Antibody substitutions against a Lewinellaceae cold-shock protein

Target, a cold-shock protein from Lewinellaceae (residues unprefixed): MDSAPSFGTIVFYLPERGFGYLRLRGSREEFHFRRRNLLVATVRKGDLVRFVLRDGPQGYYADAIEPAGLA

Starting Fv (heavy chain H: and light chain L:, each numbered sequentially): VH: EVQLLESGGGLEQPGGSLRLSCVVSGFTVSLEDMNWVRQAPGKGLEWVAIIEEGDGKTYHADSVKGRFTISRDDSKNTLFLQMNNLRAEDTAVYYCTTIFRYSLSKPESFWGQGTLVTVSS VL: DIVMTQSPLSLPVSPGEPASISCRSTQSVQYDDFSLLDWYLQKPGQSPQLLIYLASRRASGVPDRFSGSGSGTYFTLKISRVEAEDFGVYYCVQNLRLPITFGQGTKLEIK

The two are predicted to dock like this:
Amino acid sequence: MDSAPSFGTIVFYLPERGFGYLRLRGSREEFHFRRRNLLVATVRKGDLVRFVLRDGPQGYYADAIEPAGLA
Amino acid sequence: EVQLLESGGGLEQPGGSLRLSCVVSGFTVSLEDMNWVRQAPGKGLEWVAIIEEGDGKTYHADSVKGRFTISRDDSKNTLFLQMNNLRAEDTAVYYCTTIFRYSLSKPESFWGQGTLVTVSS
Amino acid sequence: DIVMTQSPLSLPVSPGEPASISCRSTQSVQYDDFSLLDWYLQKPGQSPQLLIYLASRRASGVPDRFSGSGSGTYFTLKISRVEAEDFGVYYCVQNLRLPITFGQGTKLEIK
């Protein structure tokens, strides 16, 4: 694993178009994400998630997004 | 650095065919929704087609459906628009573009310089 | 299809003056609390560039003299003081549903 997981909240996810935004916990930073970045079939506004920040060509993006479960 | 480079435009007769190419560098073409958008001389922007990231599902505007086909070659990181049965109203500058990108910062949209297609007798 | 209609289509202004452009859709472009409505500027001889996304959020590098507002079916782009580099054609575009549809464009031009 390249980095420790990050946590955030889904701002919205539009399943018809396969994109959305999530907000990093404790920050106003929002990250665009795609269907391929989800480990689950879908997410909804307000879902608590964990994810991995990855370094892409134009900056960091959210990947491996999944519900922040009770563990 | 992101670059989108269109080519393949030119002069064609009605009923003819052209194939537009867009070579992409700076990101992987299969990881973004890729679009063609056109602009007739002195007119506004018109969306033409999209190929979605991943499995490559495609959609076309009604004005070109059945005549134009968007596709991509992932091994060459290249987007295509096959244009058949051309009509005078297809005359336009054709842009290869992403509507979306992912980033830790505010979204950006990347557009090529465009390639001119002229359809006339 | 969602039809996007801009007003005015031509907007002459002098540098330093404010400008306001409206965009109306035939169907709501809202999903949850967000409207999937973007604004682009195409300067003469250039490709379009993103100014505003989600109706009101400024894209990277866009000056704060640009502001977007509205929700549902009616949207406004405002420029508080027009600068020389602001002249060109402004487009609204909805990205909620395919086909993606643009407004007709508003040409911001020197009075």
């Amino acid at each position: 694993m390249d980095s420790a997981p990050s946590f955030g909240t889904i701002v919205f996810y539009l399943p018809e178009r396969g994109f959305g935004y999530l907000r990093l916990r404790g920050s106003r930073e929002e990250f665009h994400f795609r269907r391929r970045n989800l480990l689950v079939a879908t997410v909804r506004k307000g879902d608590l998630v964990r994810f991995v920040l990855r370094d892409g060509p134009q900056g960091y993006y959210a990947d491996a997004i999944e519900p922040a479960g009770l563990a | 650095e992101v670059q989108l480079l269109e080519s393949g435009g030119g002069l064609e007769q009605p009923g003819g065919s052209l194939r537009l190419s867009c070579v992409v560098s700076g990101f992987t073409v299969s990881l973004e929704d890729m679009n063609w958008v056109r602009q007739a001389p002195g007119k506004g922007l018109e969306w033409v087609a999209i190929i979605e990231e991943g499995d490559g599902k495609t959609y076309h505007a009604d004005s070109v459906k059945g005549r134009f086909t968007i596709s991509r070659d992932d091994s060459k990181n290249t987007l295509f628009l096959q244009m058949n049965n051309l009509r005078a109203e297809d005359t336009a500058v054709y842009y290869c573009t992403t509507i979306f990108r992912y980033s830790l910062s505010k979204p950006e949209s990347f557009w090529g310089q465009g390639t001119l297609v002229t359809v006339s007798s | 299809d969602i039809v996007m209609t801009q007003s005015p289509l031509s907007l002459p202004v002098s540098p330093g003056e404010p400008a306001s452009i409206s965009c109306r859709s035939t169907q709501s472009v809202q999903y949850d609390d967000f409207s999937l409505l973007d604004w682009y500027l195409q300067k003469p001889g250039q490709s379009p560039q993103l100014l505003i996304y989600l109706a009101s959020r400024r894209a990277s590098g866009v000056p704060d003299r640009f502001s977007g507002s509205g929700s549902g079916t009616y949207f406004t782009l405002k420029i508080s003081r027009v600068e020389a580099e602001d002249f060109g054609v402004y487009y609204c575009v909805q990205n909620l549903r395919l086909p993606i549809t643009f407004g007709q464009g508003t040409k911001l031009e020197i009075k």

All structures and binding effects described here came from computation rather than measurement.

1. Carrying H:F100->I/H:L104->P/L:F34->L, the binder formed a stronger predicted interaction than the starting design and became the incumbent. The pose shifted, and H:P104 lay against Y21 and E30, whereas the leucine had contacted F31 and Y60 and made a backbone hydrogen bond with Y60. H:I100 gave up F19, which H:Y102 picked up, while L:L34 kept F12 but left V11. Proline may have stiffened CDR-H3 in a useful shape, but no substitution could be credited alone.

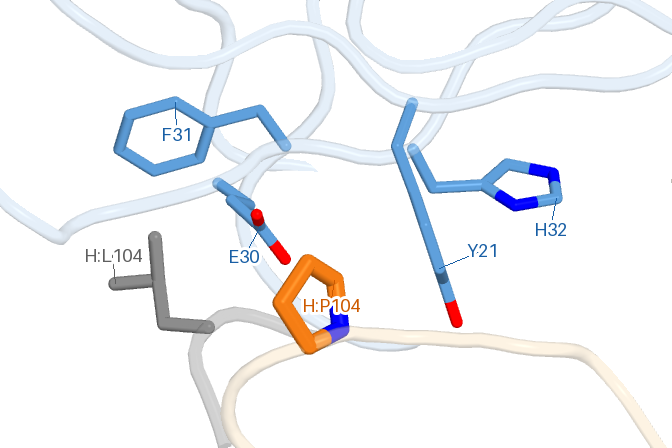
H:L104->P near Y21, E30, F31 and H32, with the old binder laid onto the new pose (old side chain gray, new orange, target residues blue). Each close-up shows one of several predicted models, with close polar atoms joined by dashes; the text goes by what most predictions agree on, which may be fewer bonds.

2. Relative to the incumbent, H:D33->Y/H:Y102->P/H:P104->V greatly weakened the predicted association. No reliable pose emerged, leaving only the old contacts as clues. Tyrosine could not replace the H:D33 salt bridge to R34, and proline removed the H:Y102 ring that had rested on F19, perhaps also disturbing the backbone hydrogen bond to H32.

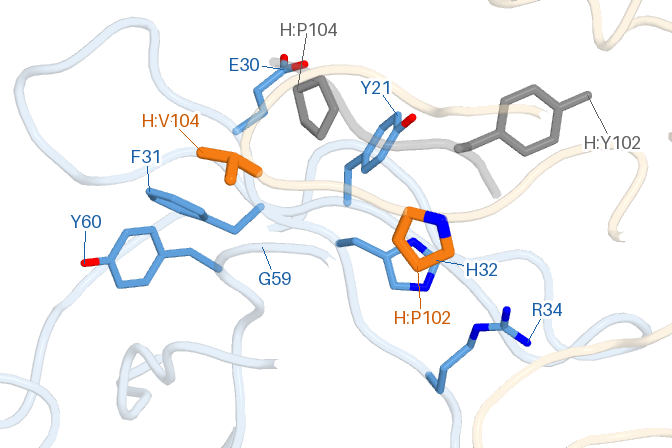
H:P104->V/H:Y102->P laid onto the earlier pose, with Y21, E30, F31, H32, R34, G59 and Y60.

3. Under L:L34->Y, modelled binding was worse. This CDR-L1 residue now reached V11 as well as F12, and L:Y31 gained a hydrogen bond to the Y13 backbone, so the contacts did not explain the decline. Possibly the hydroxyl was costly to bury beside a nonpolar patch.

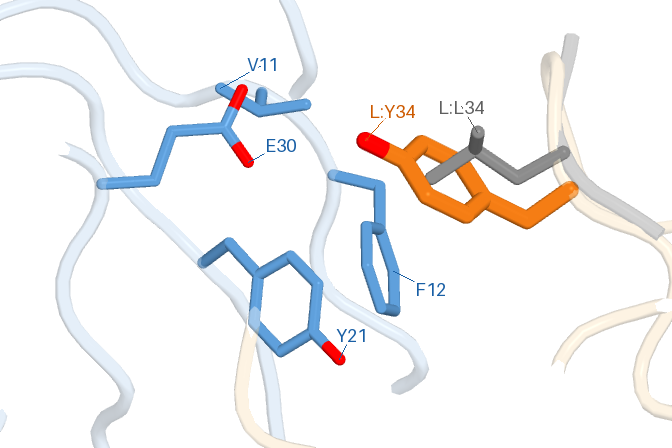
L:L34->Y with V11, F12, Y21 and E30.

4. Should the binder carry H:P107->Q, the prediction ran, its affinity would rise, and this variant became the incumbent. The proline had no stable target contact, and glutamine only grazed Y21. Elsewhere, H:R101 gained F19 and a backbone hydrogen bond to H32, and H:L31 met R36, while H:F27 left Q58 and H:Y102 left F19. The benefit was probably indirect, through a rearranged CDR-H3.

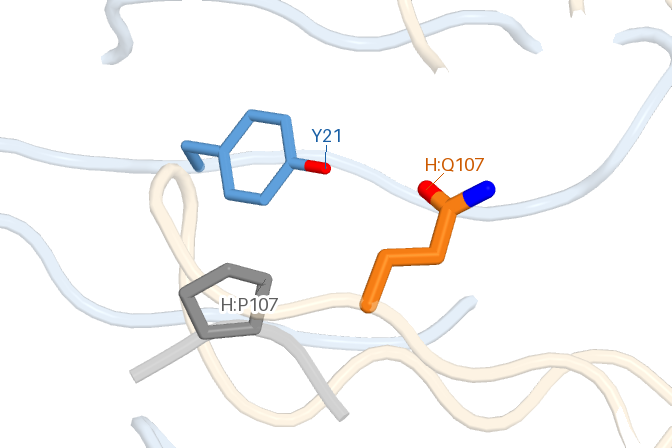
H:P107->Q beside Y21.

5. Carrying H:I50->Y, the binder formed a weaker computed interaction than the incumbent. Both side chains at this CDR-H2 position merely brushed R17, so the contacts offered no explanation. The ring may have crowded the antibody's own loops.

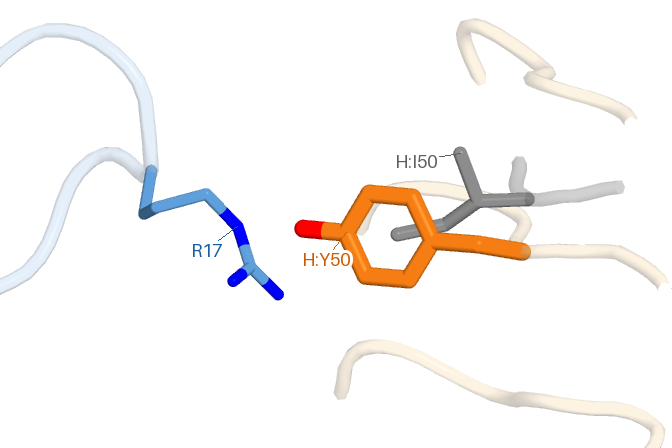
H:I50->Y beside R17.

6. Relative to the incumbent, H:I50->W weakened the predicted association. Tryptophan skimmed E16 as well as R17, but H:L31 lost R36 and L:L36 lost F19. Together with the tyrosine result, this suggested that aromatic bulk here unsettled the binding site while adding little contact.

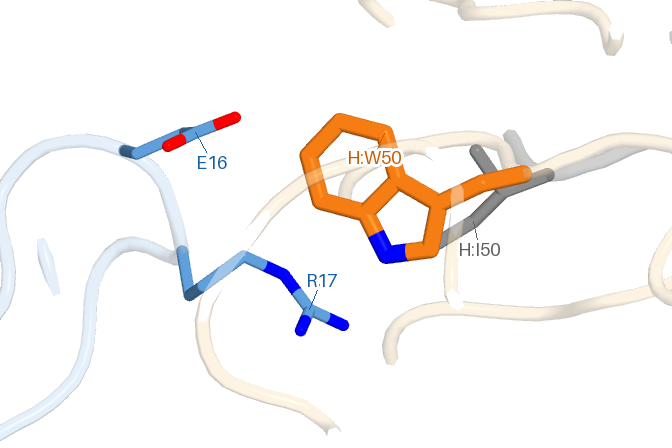
H:I50->W with E16 and R17.

7. Under H:E32->V/H:I50->Y/L:D33->S, computed binding was far worse. Valine abolished the H:E32 salt bridge to R34, and serine reduced the L:D33 salt bridge with K45 to a hydrogen bond. New contacts, including closer packing of H:Y50 against R17, did not compensate. Losing acids opposite basic residues plausibly hurt, although the tyrosine had already been unfavorable alone.

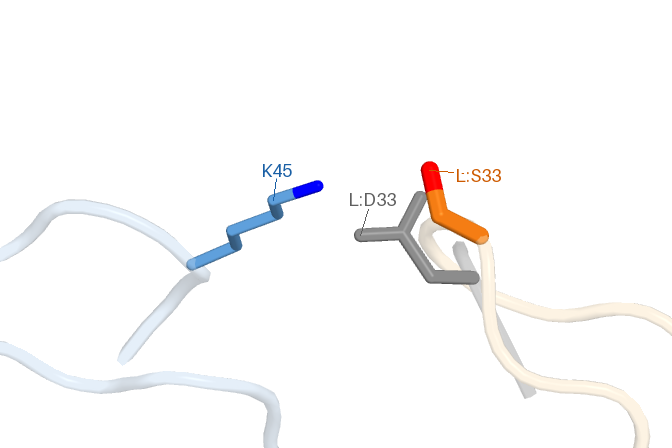
L:D33->S beside K45.

8. Were the binder to carry H:E53->D, its affinity was predicted to rise, and the substitution was kept. In CDR-H2, glutamate had leaned on R34 and formed a salt bridge with R36; aspartate formed salt bridges with both, although H:E32 lost its own to R34. The shorter side chain apparently placed the same charge better between the arginines.

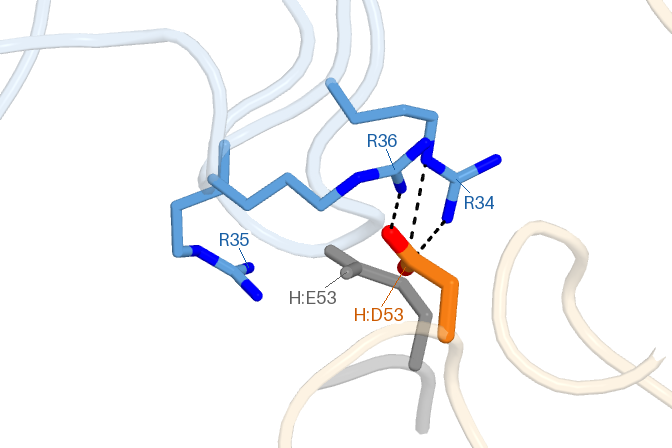
H:E53->D with R34, R35 and R36.

9. Carrying L:N95->D, the binder formed a modelled interaction that roughly matched that of the incumbent, which stayed. This CDR-L3 residue kept its backbone hydrogen bond to R17, its other hydrogen bond became a salt bridge, and H:D33 also paired with R17. The cost of stripping water from the charges may have cancelled their attraction.

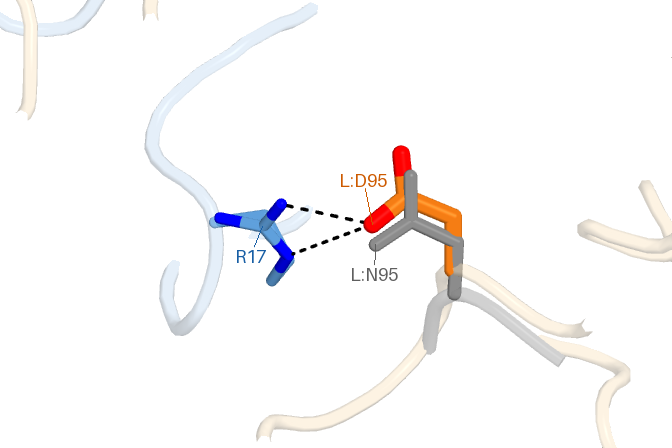
L:N95->D beside R17.

10. Relative to the incumbent, L:L34->F did not appreciably alter the predicted association, so leucine remained. Restoring phenylalanine added V11 to the F12 contact, and H:Y102 gained a backbone hydrogen bond with H32. Either hydrophobic residue seemed adequate, hinting that the gain in trial 1 had come from the heavy chain.

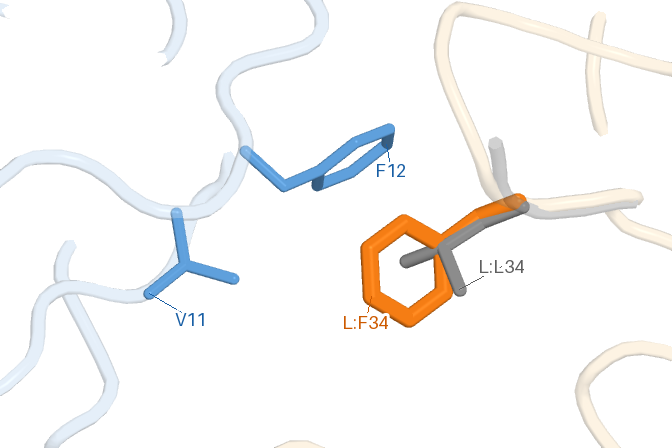
L:L34->F with V11 and F12.

11. Under L:L34->R, predicted binding was much worse. Arginine covered V11 as well as F12 and formed a salt bridge with E30. However, H:R101 gave up F19 and its backbone hydrogen bond to H32, as H:Y102 moved onto F19 and Y21. That rearrangement, or placing a charge against a nonpolar patch, may have outweighed the new ion pair.

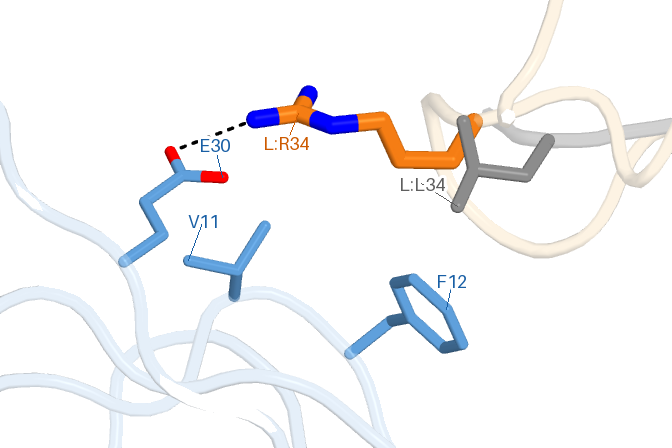
L:L34->R with V11, F12 and E30.

12. Should the binder carry L:L34->A, the calculation indicated, its affinity would fall. Alanine still touched F12, but the pose moved: despite gains elsewhere, H:R101 lost F19 and its hydrogen bond to H32, and L:Y31 left P15. A methyl group was probably too small to seat the binder as leucine had.

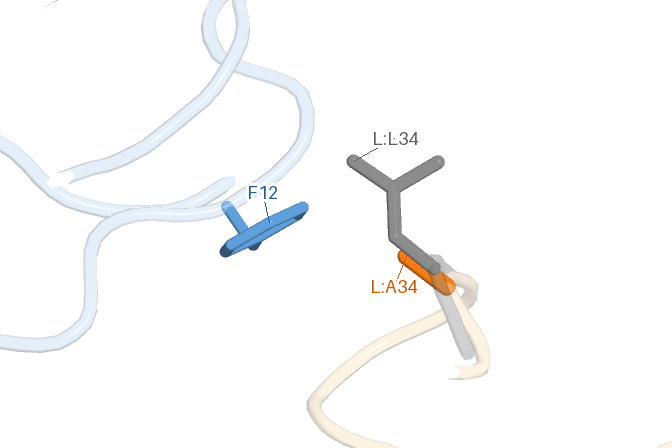
L:L34->A beside F12, with the old binder laid onto the new pose.

13. Carrying H:D33->G/L:L34->N/L:L36->V, the binder formed a far weaker predicted interaction than the incumbent. Glycine removed the salt bridge to R34, and valine scarcely reached F19, against which L:L36 had rested. Asparagine kept F12 and hydrogen-bonded to the V11 backbone in a shifted pose. Charge pairing and hydrophobic coverage diminished together, so their effects could not be separated.

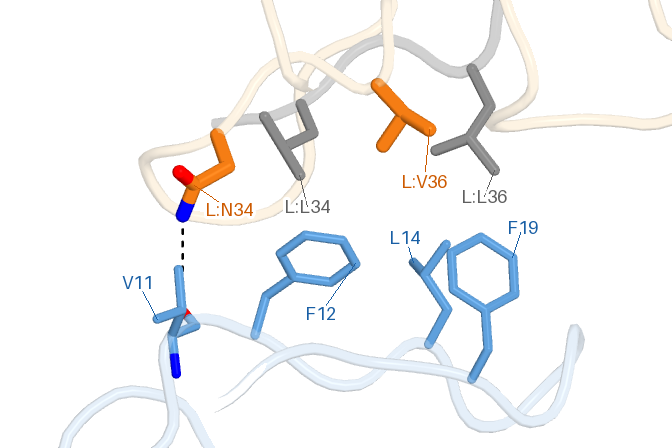
L:L34->N/L:L36->V with V11, F12, L14 and F19.

14. Relative to the incumbent, H:L31->E/L:Y31->H/L:N95->G sharply weakened the computed association, and the binder could not be placed with confidence. Previously, H:L31 had lain against R36, L:Y31 had covered F12, L14 and P15, and L:N95 had hydrogen-bonded to R17. Disturbing these separate loops at once may have removed too much support.

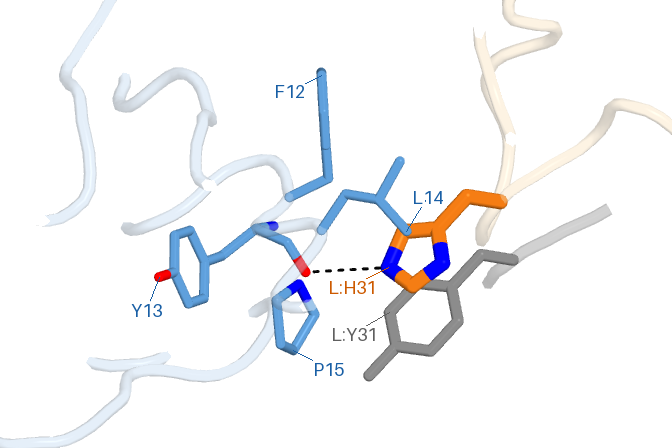
L:Y31->H with F12, Y13, L14 and P15.

15. Under L:Y31->T, modelled binding was far worse. Threonine retained F12 but lost L14 and P15. This lone substitution isolated the importance of the CDR-L1 tyrosine, whose broad ring presumably covered a hydrophobic surface that a short, branched side chain could not span.

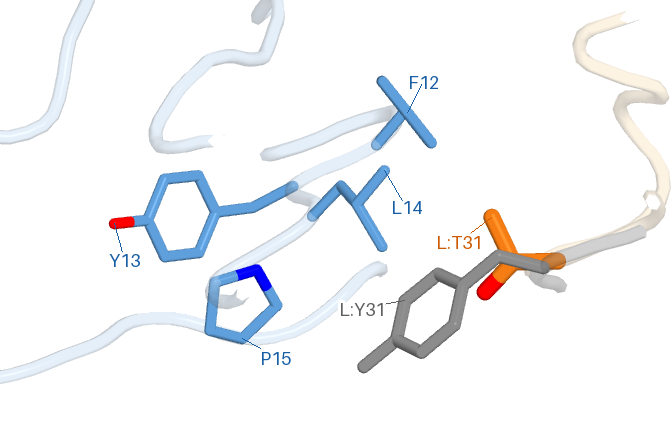
L:Y31->T with F12, Y13, L14 and P15.

16. Were the binder to carry H:D53->F/H:R101->N/H:Y102->S, its affinity was expected to fall steeply. No trustworthy pose was obtained. The substitutions removed the acid pairing with R34 and R36, the long arginine lying against F19 and H32, and the ring contacting Q58. Any of these losses could have contributed.

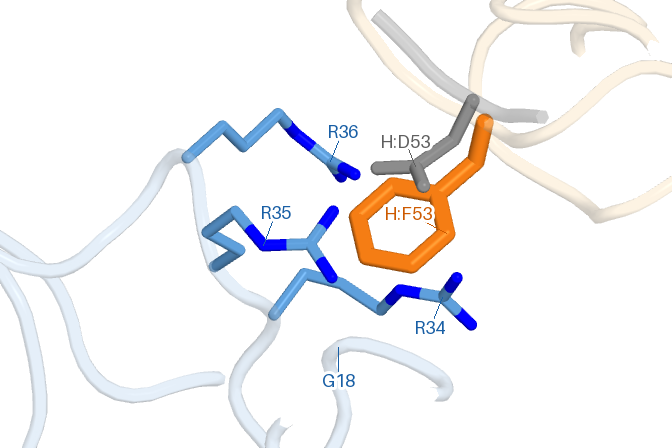
H:D53->F laid onto the earlier pose, with G18, R34, R35 and R36.

17. Carrying H:L31->F/H:D33->H/L:Y31->H, the binder formed a weaker predicted interaction than the incumbent. H:F31 exchanged packing against R36 for a backbone hydrogen bond to R34, and H:H33 traded the R34 salt bridge for a hydrogen bond to the R17 backbone. L:H31 kept F12 and L14 and bonded to the Y13 backbone but left P15, while L:R97 lost its salt bridge to E16. The new contacts apparently did not repay these losses.

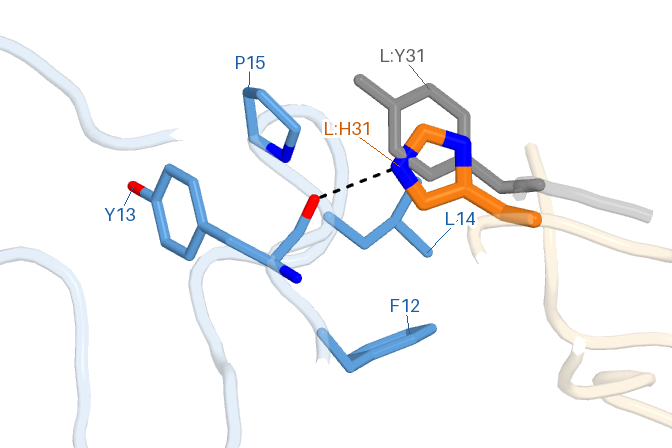
L:Y31->H beside F12, Y13, L14 and P15.

The best design was the incumbent from trial 8, carrying H:E53->D/H:F100->I/H:L104->P/H:P107->Q/L:F34->L. Its predicted binding was far better than that of the start, and its interface was modelled with moderate confidence.

Final sequence: VH: EVQLLESGGGLEQPGGSLRLSCVVSGFTVSLEDMNWVRQAPGKGLEWVAIIEDGDGKTYHADSVKGRFTISRDDSKNTLFLQMNNLRAEDTAVYYCTTIIRYSPSKQESFWGQGTLVTVSS VL: DIVMTQSPLSLPVSPGEPASISCRSTQSVQYDDLSLLDWYLQKPGQSPQLLIYLASRRASGVPDRFSGSGSGTYFTLKISRVEAEDFGVYYCVQNLRLPITFGQGTKLEIK

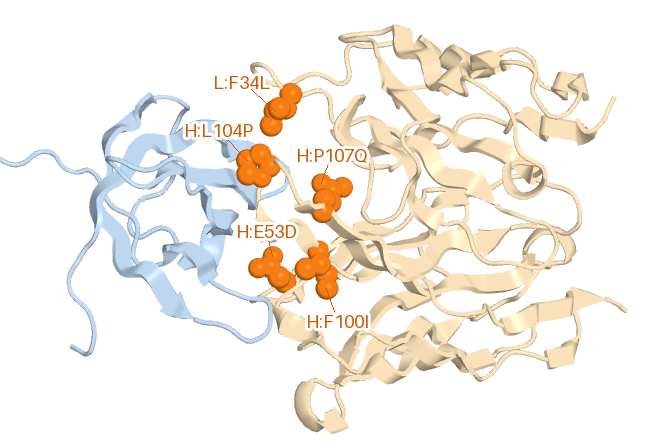
The final complex, with the target pale blue, the binder pale orange and side chains that differ from the start as orange spheres.

The predictions favored hydrophobic coverage of F12, L14, P15 and F19. The clearest needs were the tyrosine ring at L:31 and leucine or phenylalanine at L:34, with L:L36 and H:R101 covering F19. In CDR-H3, glutamine was preferred to proline at H:107, while H:I100 and H:P104 were supported only as part of a combination.

They also favored acids facing the target's basic residues, most clearly aspartate at H:53 against R34 and R36. H:D33 with R34 and L:D33 with K45 fitted the same pattern, though neither was tested alone. The choices to avoid were bulky aromatics at H:50, threonine at L:31, and small, polar or charged residues at L:34. An extra salt bridge or hydrogen bond did not by itself ensure better predicted binding.